# Fitting a Minibinder to a Paraburkholderia Surface Antigen Domain

How can a small protein cover oily side chains, satisfy the backbone of an exposed strand and accommodate nearby charges, all at once? That was the problem posed by this site on a surface antigen domain-containing protein from Paraburkholderia. All structures were computed, and the effect of each sequence change was inferred from those predictions rather than measured.

Target: MLKSPRILSGLAAAFLLSAGSAAQAANLGFLNDTPASWMTPADYKSLASAVRDSIANKSDGETSNWNNDGLRNPVKMEATITPNKTQKDGDKTCRDSEVVVTAKGQSMTLRPQFCRVGSGAWVYQKKH

Starting binder: QEDDHDYIEFEYKPKDGPYRIFIDLDKRTAIVYDNKNSSEEYELDDKQYRKYRNFAKILFRAIQ

Computed backbone of the complex, before any changes:
Amino acid sequence: MLKSPRILSGLAAAFLLSAGSAAQAANLGFLNDTPASWMTPADYKSLASAVRDSIANKSDGETSNWNNDGLRNPVKMEATITPNKTQKDGDKTCRDSEVVVTAKGQSMTLRPQFCRVGSGAWVYQKKH
Amino acid sequence: QEDDHDYIEFEYKPKDGPYRIFIDLDKRTAIVYDNKNSSEEYELDDKQYRKYRNFAKILFRAIQ
């Protein structure tokens, strides 16, 4: 329905009124109820380690399982991590990782890309 | 060369259908696409911004 117009971010800025006057923050309440929103820093670090291990050691299509058992978060978190789309161009290798995080019956899928040169570190690639 | 922003892009699957969500950590905004490809852009509050920034920082970038 009615908008909570953040299209005004660019332009509507031009128009408006922008931001300040509407109650837009309430329209993002669901961002407080995603698996990412329920993770702790310990969960993030553990999952990040699992993602790096997968990118370094697993074949395309080979799924790893992760969970946050033992990390003192009352919300049970689980994830699957699957590398894919491995591409090589000379000494540079890039891979995608499909990460599906599940908690409380909700799921979130992320698809970061990492690249390395030779045997160097895997570096996350920013999106445009 | 276009903008090189810190984004998180993800699909979120609640009961009522999938959403594609783009969180722009530089602008502190989120664009939400629903299952009919309609979109709305929203500002993140401070708590949301810190949570998703930490999520992205730790998960994708701090491990170099």

In the starting model, the 64-residue binder paired its first strand with a target strand and laid its helix across the neighboring hydrophobic surface. Each round made replacements in the best binder so far, called the template, and was compared with it.

## Round 1: p.Glu11Ile/p.Glu41Val

Binder Glu11, on the first strand, paired backbones with target Thr109 and formed a salt bridge with target Arg111. Binder Glu41 had no lasting contact. The predicted consequence was that binding worsened, so the template stayed.

Ile11 kept the backbone pairing but could not form the salt bridge, a plausible cost. Val41 remained out of contact.

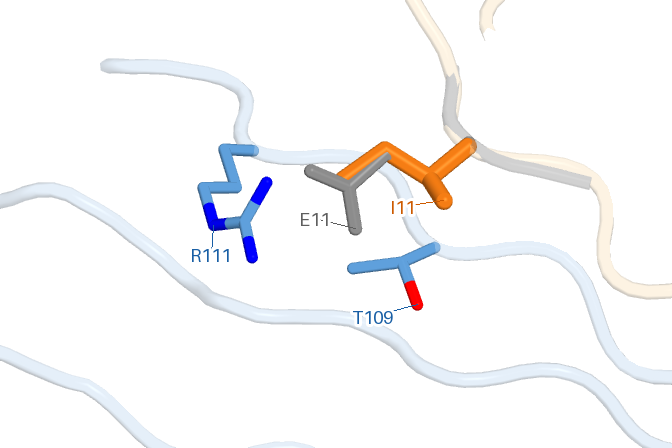
The p.Glu11Ile replacement near target Thr109 and Arg111, with the old side chain gray, the new one orange and target residues blue. Throughout, dashed lines are the polar contacts of just the one model drawn; the discussion ignores those that don't recur across predictions.

## Round 2: p.Ile58Arg/p.Ile63Val

On the binder helix, Ile58 rested against target Tyr44 and Lys45, and Ile63 against target Ala48 and Arg52. In predicted binding, the pair made the binder superior to the template, and both were carried forward.

Arg58 retained target Tyr44. The smaller Val63 additionally reached target Val51 and Phe114, perhaps by seating deeper, and its backbone hydrogen-bonded to target Arg52. The pose also shifted, with binder Glu9 replacing Glu11 as the backbone partner of target Thr109.

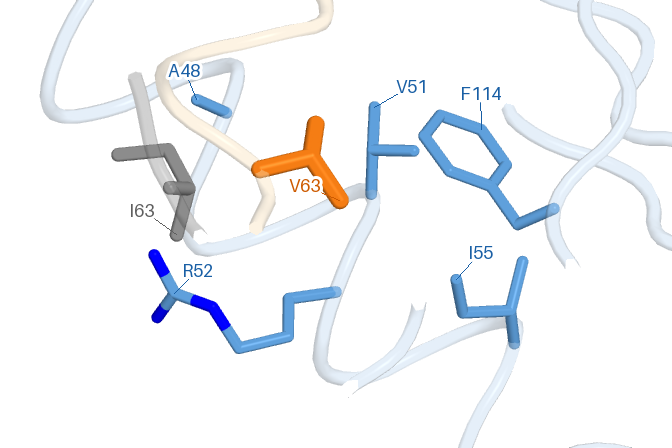
The p.Ile63Val replacement among target Ala48, Val51, Arg52, Ile55 and Phe114.

## Round 3: p.Tyr7Glu/p.Phe55Lys

Binder Tyr7 only grazed the target strand, whereas the helical Phe55 nestled among target Ala36, Met39, Tyr44, Met108 and Leu110. The likely effect was that binding became much weaker, and the pair was dropped.

The binder could no longer be placed reliably. Burying a charged lysine in that oily pocket was the likelier cause, though Glu7 could have contributed.

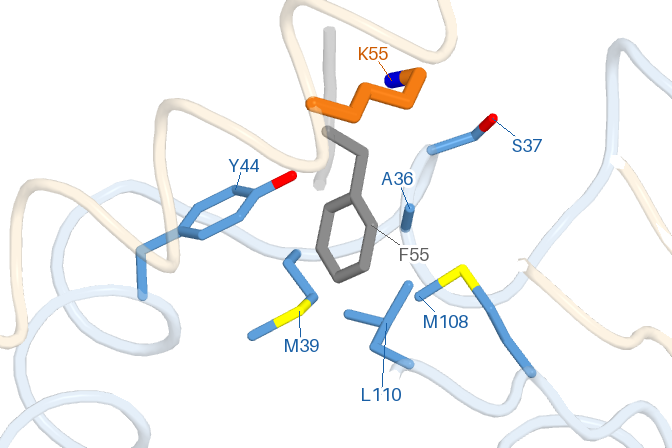
The p.Phe55Lys replacement with target Ala36, Met39, Tyr44, Met108 and Leu110.

## Round 4: p.Gln48Leu/p.Ala62Gly

On the binder helix, Gln48 brushed target Leu28, and the Ala62 backbone hydrogen-bonded to target Arg52. Modelled binding was preserved, and the template stood.

Leu48 met target Leu31, and Gly62 kept the backbone bond. Glycine's poor helix propensity may have offset a gain from leucine.

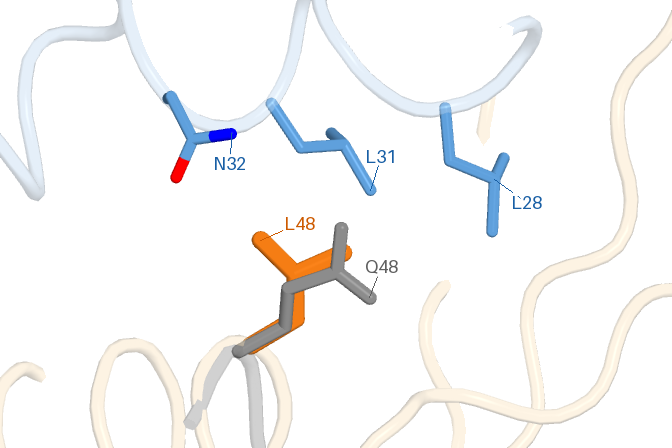
The p.Gln48Leu replacement beside target Leu28, Leu31 and Asn32.

## Round 5: p.Tyr12Thr/p.Lys51Met/p.Val63Tyr

Binder Tyr12 lay against target Gln106, binder Lys51 hydrogen-bonded to target Ser37 and the Leu31 backbone, and binder Val63 occupied its niche by target Val51. The computed outcome was flat for binding, so nothing was kept.

Thr12 merely skimmed target Ser107, Met51 leaned on target Ala36 and Ser37, and Tyr63 lost steady contact. The strand slid back to its original pairing, which may have compensated.

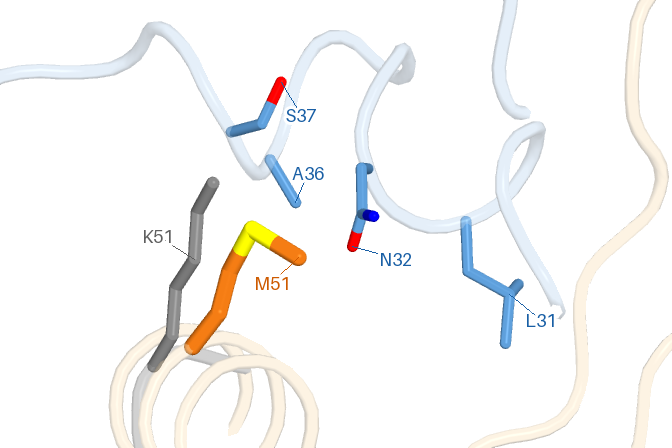
The p.Lys51Met replacement near target Leu31, Asn32, Ala36 and Ser37.

## Round 6: p.Ala30Phe/p.Glu43Pro/p.Ala62Leu

In the binder's sheet, Ala30 grazed target Leu28, and Glu43 grazed target Gln24 and Ala25. Binder Ala62 offered its backbone bond to target Arg52. The predicted consequence was that binding improved greatly, and this became the template.

In a shifted pose, binder Phe30 covered target Asn27 and Leu31, while Leu62 added packing against target Tyr44 and Lys45. Pro43 stayed peripheral. Replacing alanines with larger nonpolar groups probably filled vacant space, although no single replacement could be credited.

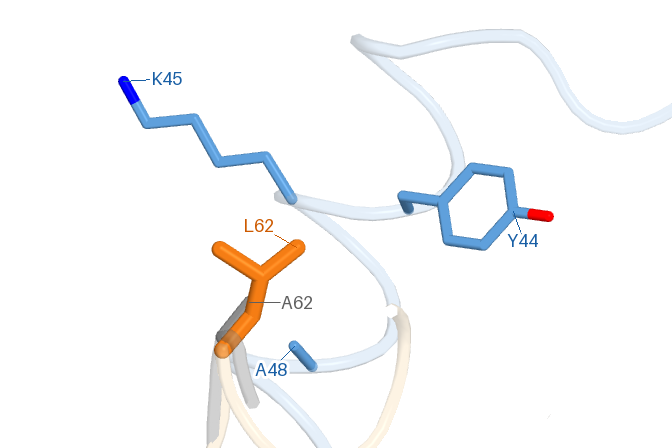
The p.Ala62Leu replacement beside target Tyr44, Lys45 and Ala48.

## Round 7: p.Tyr7Ile/p.Arg58Tyr

Binder Tyr7 touched target Pro5, and binder Arg58 lay along target Tyr44. In modelled binding, the pair left the binder inferior to the template and was discarded.

Ile7 only brushed target Tyr124, while Tyr58 contacted target Tyr44 and Lys45. The strand pairing slipped and binder Ile8 left target Leu110, which may have outweighed the added helix contact.

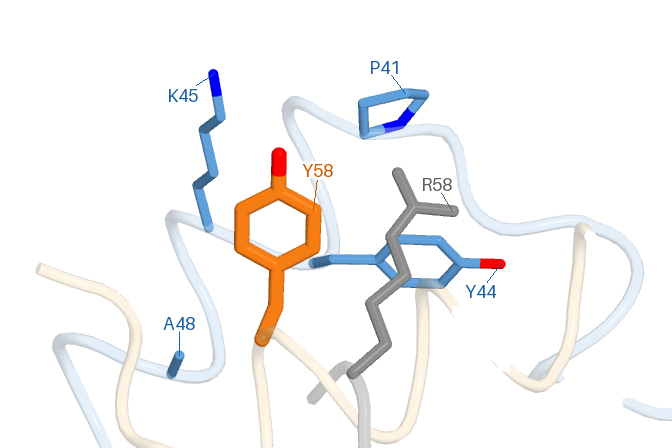
The p.Arg58Tyr replacement near target Pro41, Tyr44, Lys45 and Ala48.

## Round 8: p.Phe10Tyr/p.Tyr33Phe

Binder Phe10, on the first strand, sat against target Phe30, Thr34 and Met108. Binder Tyr33 skimmed target Ser4 and Pro5. The expected effect was that binding became much weaker, and neither replacement was kept.

Tyr10 held those contacts and hydrogen-bonded to target Gln106, but binder Tyr12 lost that residue, and Phe33 had no steady partner. The new bond may not have repaid burying a hydroxyl, or the missing Tyr33 hydroxyl may have mattered within the binder.

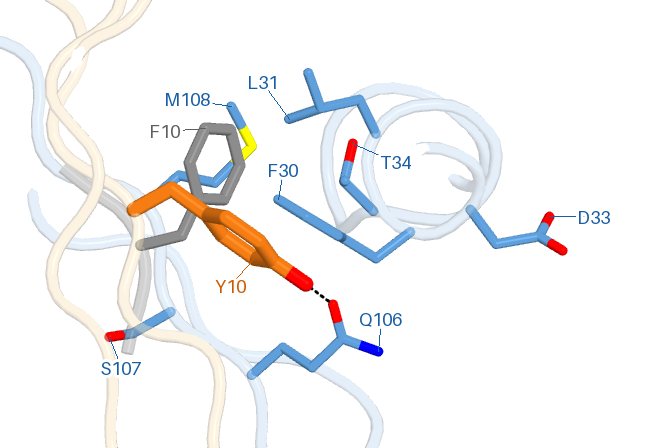
The p.Phe10Tyr replacement among target Phe30, Thr34, Gln106 and Met108.

## Round 9: p.Lys13Glu/p.Arg61Lys

Binder Lys13, in a loop, and Arg61, on the helix, made only glancing contact with target Gly105 and Tyr124, respectively. Predicted binding was severely impaired, so the template remained.

Glu13 still grazed the glycine, and Lys61 had no lasting contact. The pose moved, and binder Asp6 and Leu25 let go of target His128. The local contacts did not explain so large a loss.

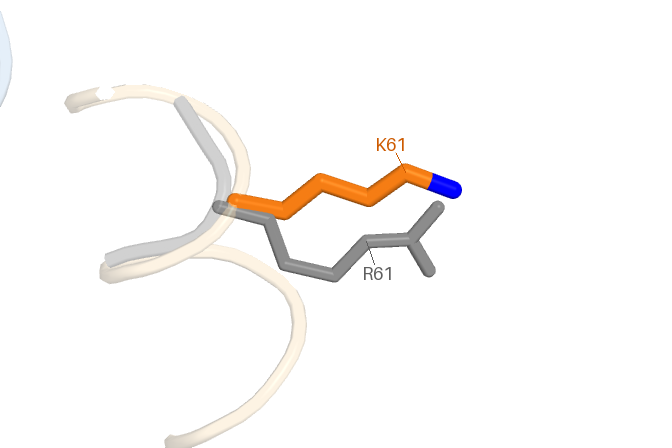
The p.Arg61Lys replacement, with no target residue close enough to be drawn.

## Round 10: p.Ile8Thr/p.Phe55Trp

Binder Ile8 pressed on target Met108 and Leu110, and binder Phe55 filled the adjoining pocket. The computed outcome was strongly negative for binding, and the pair was set aside.

Thr8 lost steady contact. Trp55 kept the pocket contacts and reached target Val101, but the pose shifted and binder Glu11 lost its backbone pairing with target Ser107. A polar residue at 8, excess bulk at 55, or both could have unseated the strand.

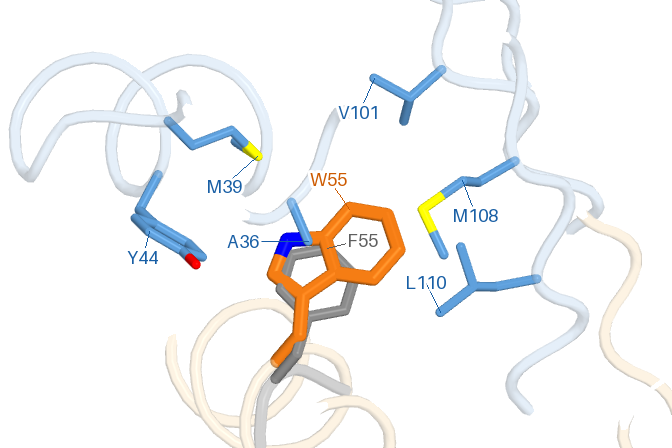
The p.Phe55Trp replacement among target Ala36, Met39, Tyr44, Val101, Met108 and Leu110.

## Round 11: p.Gln48Leu/p.Ala56Val

On the binder helix, Gln48 rested on target Leu28, and Ala56 lightly touched target Leu110 and Tyr124. The predicted consequence was that binding improved, and both entered the template.

Leu48 spread across target Leu28, Leu31 and Asn32, while Val56 remained marginal. Leucine plausibly suited this oily patch. Since it brought no net gain in round 4, any benefit may have depended on its partner replacement or the changed template.

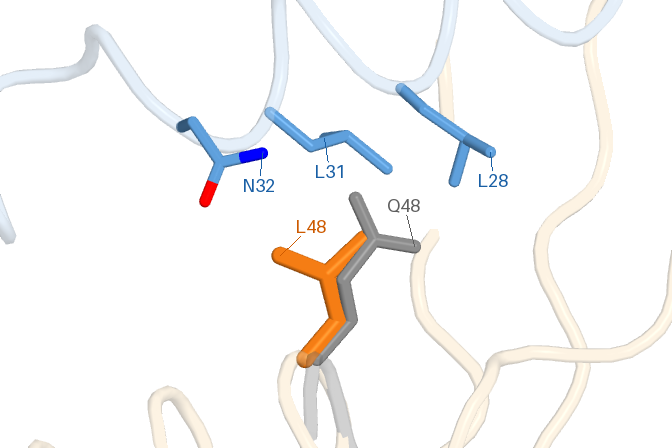
The p.Gln48Leu replacement against target Leu28, Leu31 and Asn32.

## Round 12: p.Asp3Glu/p.Lys13Phe

Both positions lay in binder loops, with Asp3 lacking steady contact and Lys13 grazing target Gly105. In predicted binding, the variant was on par with the template, which stayed.

Glu3 just reached target Lys85, and Phe13 only brushed the same glycine. Both were probably too peripheral to add anything.

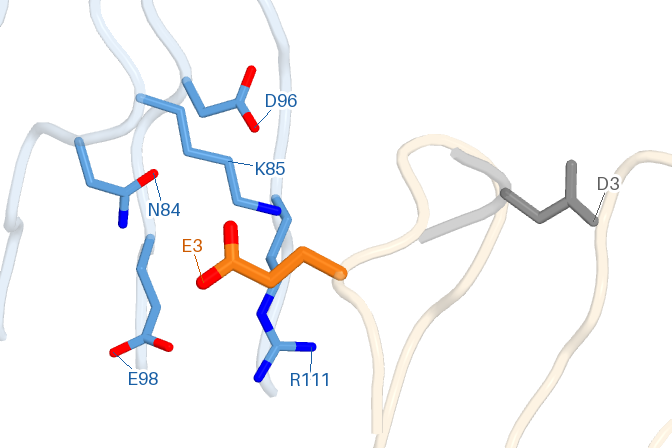
The p.Asp3Glu replacement near target Lys85, Asp96 and Arg111, with the old binder laid onto the new pose.

## Round 13: p.Glu11Ile/p.Tyr12Asp/p.Lys13Phe

Binder Glu11 paired backbones with target Ser107, binder Tyr12 lay on target Phe30, and binder Lys13 skimmed target Gly105. The likely effect was that binding became weaker, so the template was retained.

The segment rearranged: Ile11 met target Met108, Asp12 took over the Ser107 pairing, and Phe13 turned onto target Phe30, Leu31, Thr34 and Gln106. These new contacts apparently did not make up for exchanging an aromatic ring for a charge.

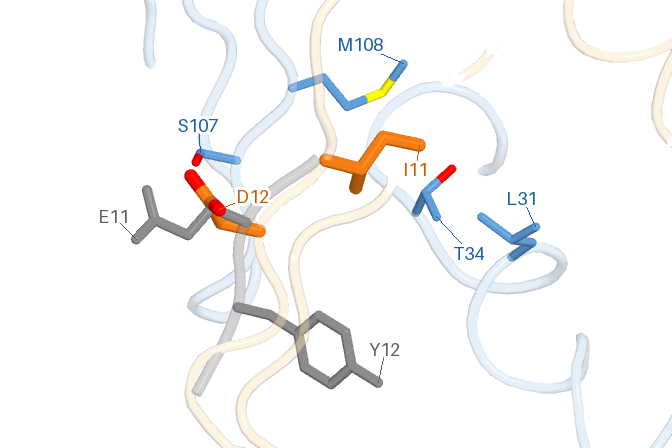
The p.Glu11Ile/p.Tyr12Asp replacements near target Leu31, Thr34, Ser107 and Met108, with the old binder laid onto the new pose.

## Round 14: p.Glu11Ile/p.Lys13Phe

Binder Glu11, paired with target Ser107, and Lys13, beside target Gly105, were replaced with Tyr12 left intact. Modelled binding was preserved, and the template stood.

Both contacts persisted. This singled out Asp12 as the liability in round 13, at least alongside these replacements. Unlike in round 1, Glu11 had no salt bridge to lose, which probably explained why isoleucine was tolerated.

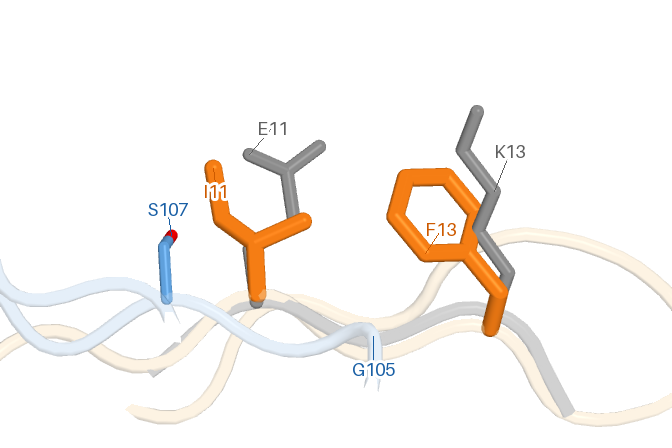
The p.Glu11Ile/p.Lys13Phe replacements beside target Gly105 and Ser107.

## Round 15: p.Tyr7Ser/p.Glu11Ser

Binder Tyr7 brushed target Thr109, and binder Glu11 bonded to target Ser107 through its backbone. The computed outcome was flat for binding, and neither was adopted.

Ser7 stayed marginal, while Ser11 kept the pairing and added a hydrogen bond to target Ser107. Salt bridges from binder Asp4 to target Lys85 and binder Glu9 to target Arg111 disappeared, suggesting that they were dispensable or compensated here.

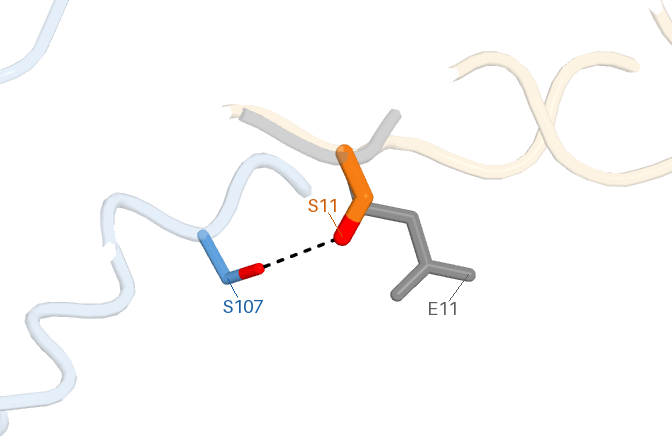
The p.Glu11Ser replacement beside target Ser107.

## Round 16: p.Asp6Pro/p.Phe10Ile/p.Phe60Leu

Binder Asp6 touched target Lys127. Binder Phe10 covered target Phe30, Leu31, Thr34 and Met108, and binder Phe60 covered target Leu110, Pro112, Phe114 and Tyr124. The predicted consequence was that binding worsened, so the template stayed.

The pose shifted and Pro6 lost contact. Ile10 retained only target Thr34, and Leu60 only target Pro112 and Tyr124. The smaller side chains probably underfilled spaces that the rings had occupied.

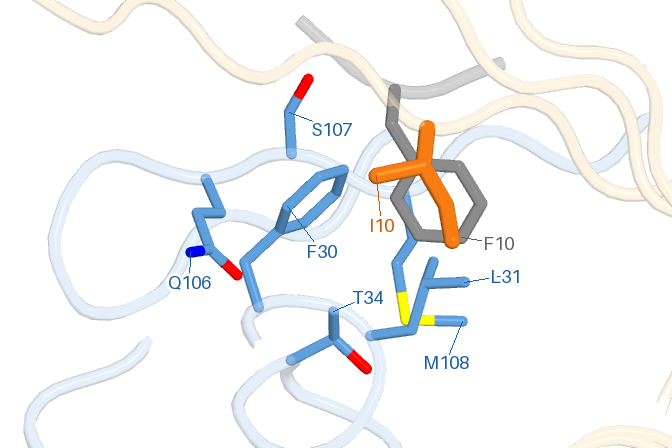
The p.Phe10Ile replacement among target Phe30, Leu31, Thr34 and Met108.

## Round 17: p.Asp4Ile/p.Arg58Trp/p.Val63Trp

Binder Asp4 formed a salt bridge with target Lys85 and lay near target Asp96 and Arg111. Binder Arg58 rested on target Tyr44, and binder Val63 sat among target Ala48, Val51, Arg52 and Phe114. In predicted binding, the variant was far inferior to the template and was dropped.

Ile4 kept only target Arg111, and Trp58 stayed on target Tyr44. Trp63 lost target Ala48, and the backbone bonds from binder positions 62 and 63 to target Arg52 vanished. Crowding at the helix end was plausible, but tyrosine at 63 had been tolerated in round 5, so bulk there alone was an incomplete explanation.

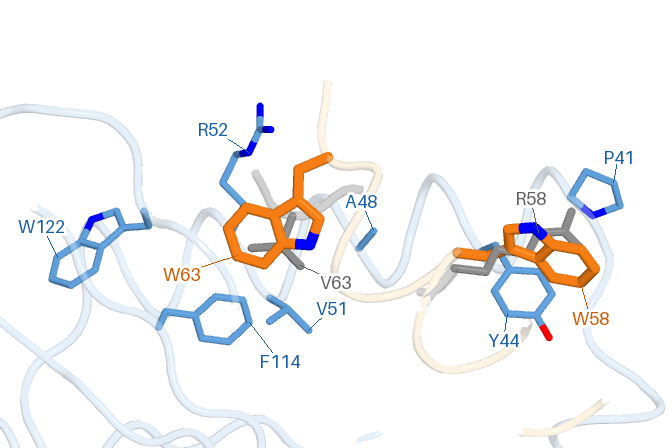
The p.Arg58Trp/p.Val63Trp replacements near target Tyr44, Ala48, Val51, Arg52 and Phe114.

## What the predictions favored

The best design came from round 11 and carried p.Ala30Phe/p.Glu43Pro/p.Gln48Leu/p.Ala56Val/p.Ile58Arg/p.Ala62Leu/p.Ile63Val. Its predicted binding was far better than that of the starting binder, and its interface was modelled with confidence.

Final binder: QEDDHDYIEFEYKPKDGPYRIFIDLDKRTFIVYDNKNSSEEYPLDDKLYRKYRNFVKRLFRLVQ

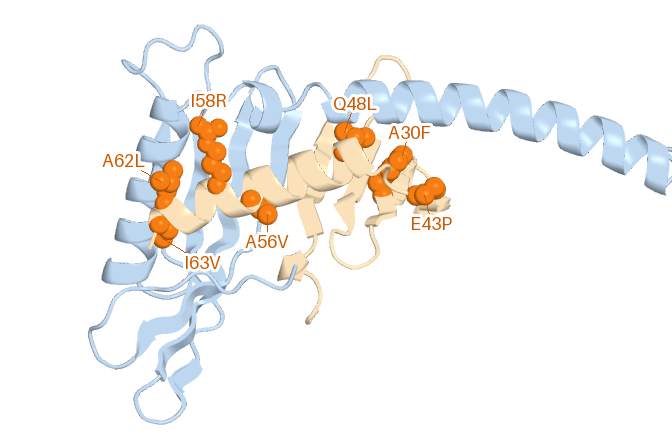
The whole final complex, with the target pale blue, the binder pale orange and side chains that differ from the start as orange spheres.

The predictions favored a closely fitted hydrophobic interface. Binder Phe55 and Ile8 covered target Met108 and Leu110, binder Phe60 lay by target Pro112 and Phe114, and binder Phe10 and Tyr12 covered target Phe30. The gains came with nonpolar residues at the flanks: binder Phe30 and Leu48 over target Leu28 and Leu31, binder Leu62 on target Tyr44, and a compact Val63 by target Val51.

Polar contacts framed this core. Binder positions 9 and 11 paired backbones with target Thr109 and Ser107, and 11 accepted varied side chains once it had no salt bridge. Binder Tyr52 and Lys51 hydrogen-bonded to target Thr34 and Ser37, and the helix end bonded to target Arg52.

With the caution that replacements were tested in groups, the predictions argued against charge at binder positions 12 and 55, a polar residue at 8, and departures from phenylalanine at 10, 55 and 60. They also disfavored aromatic rings at 58, and gave no reason to enlarge Val63.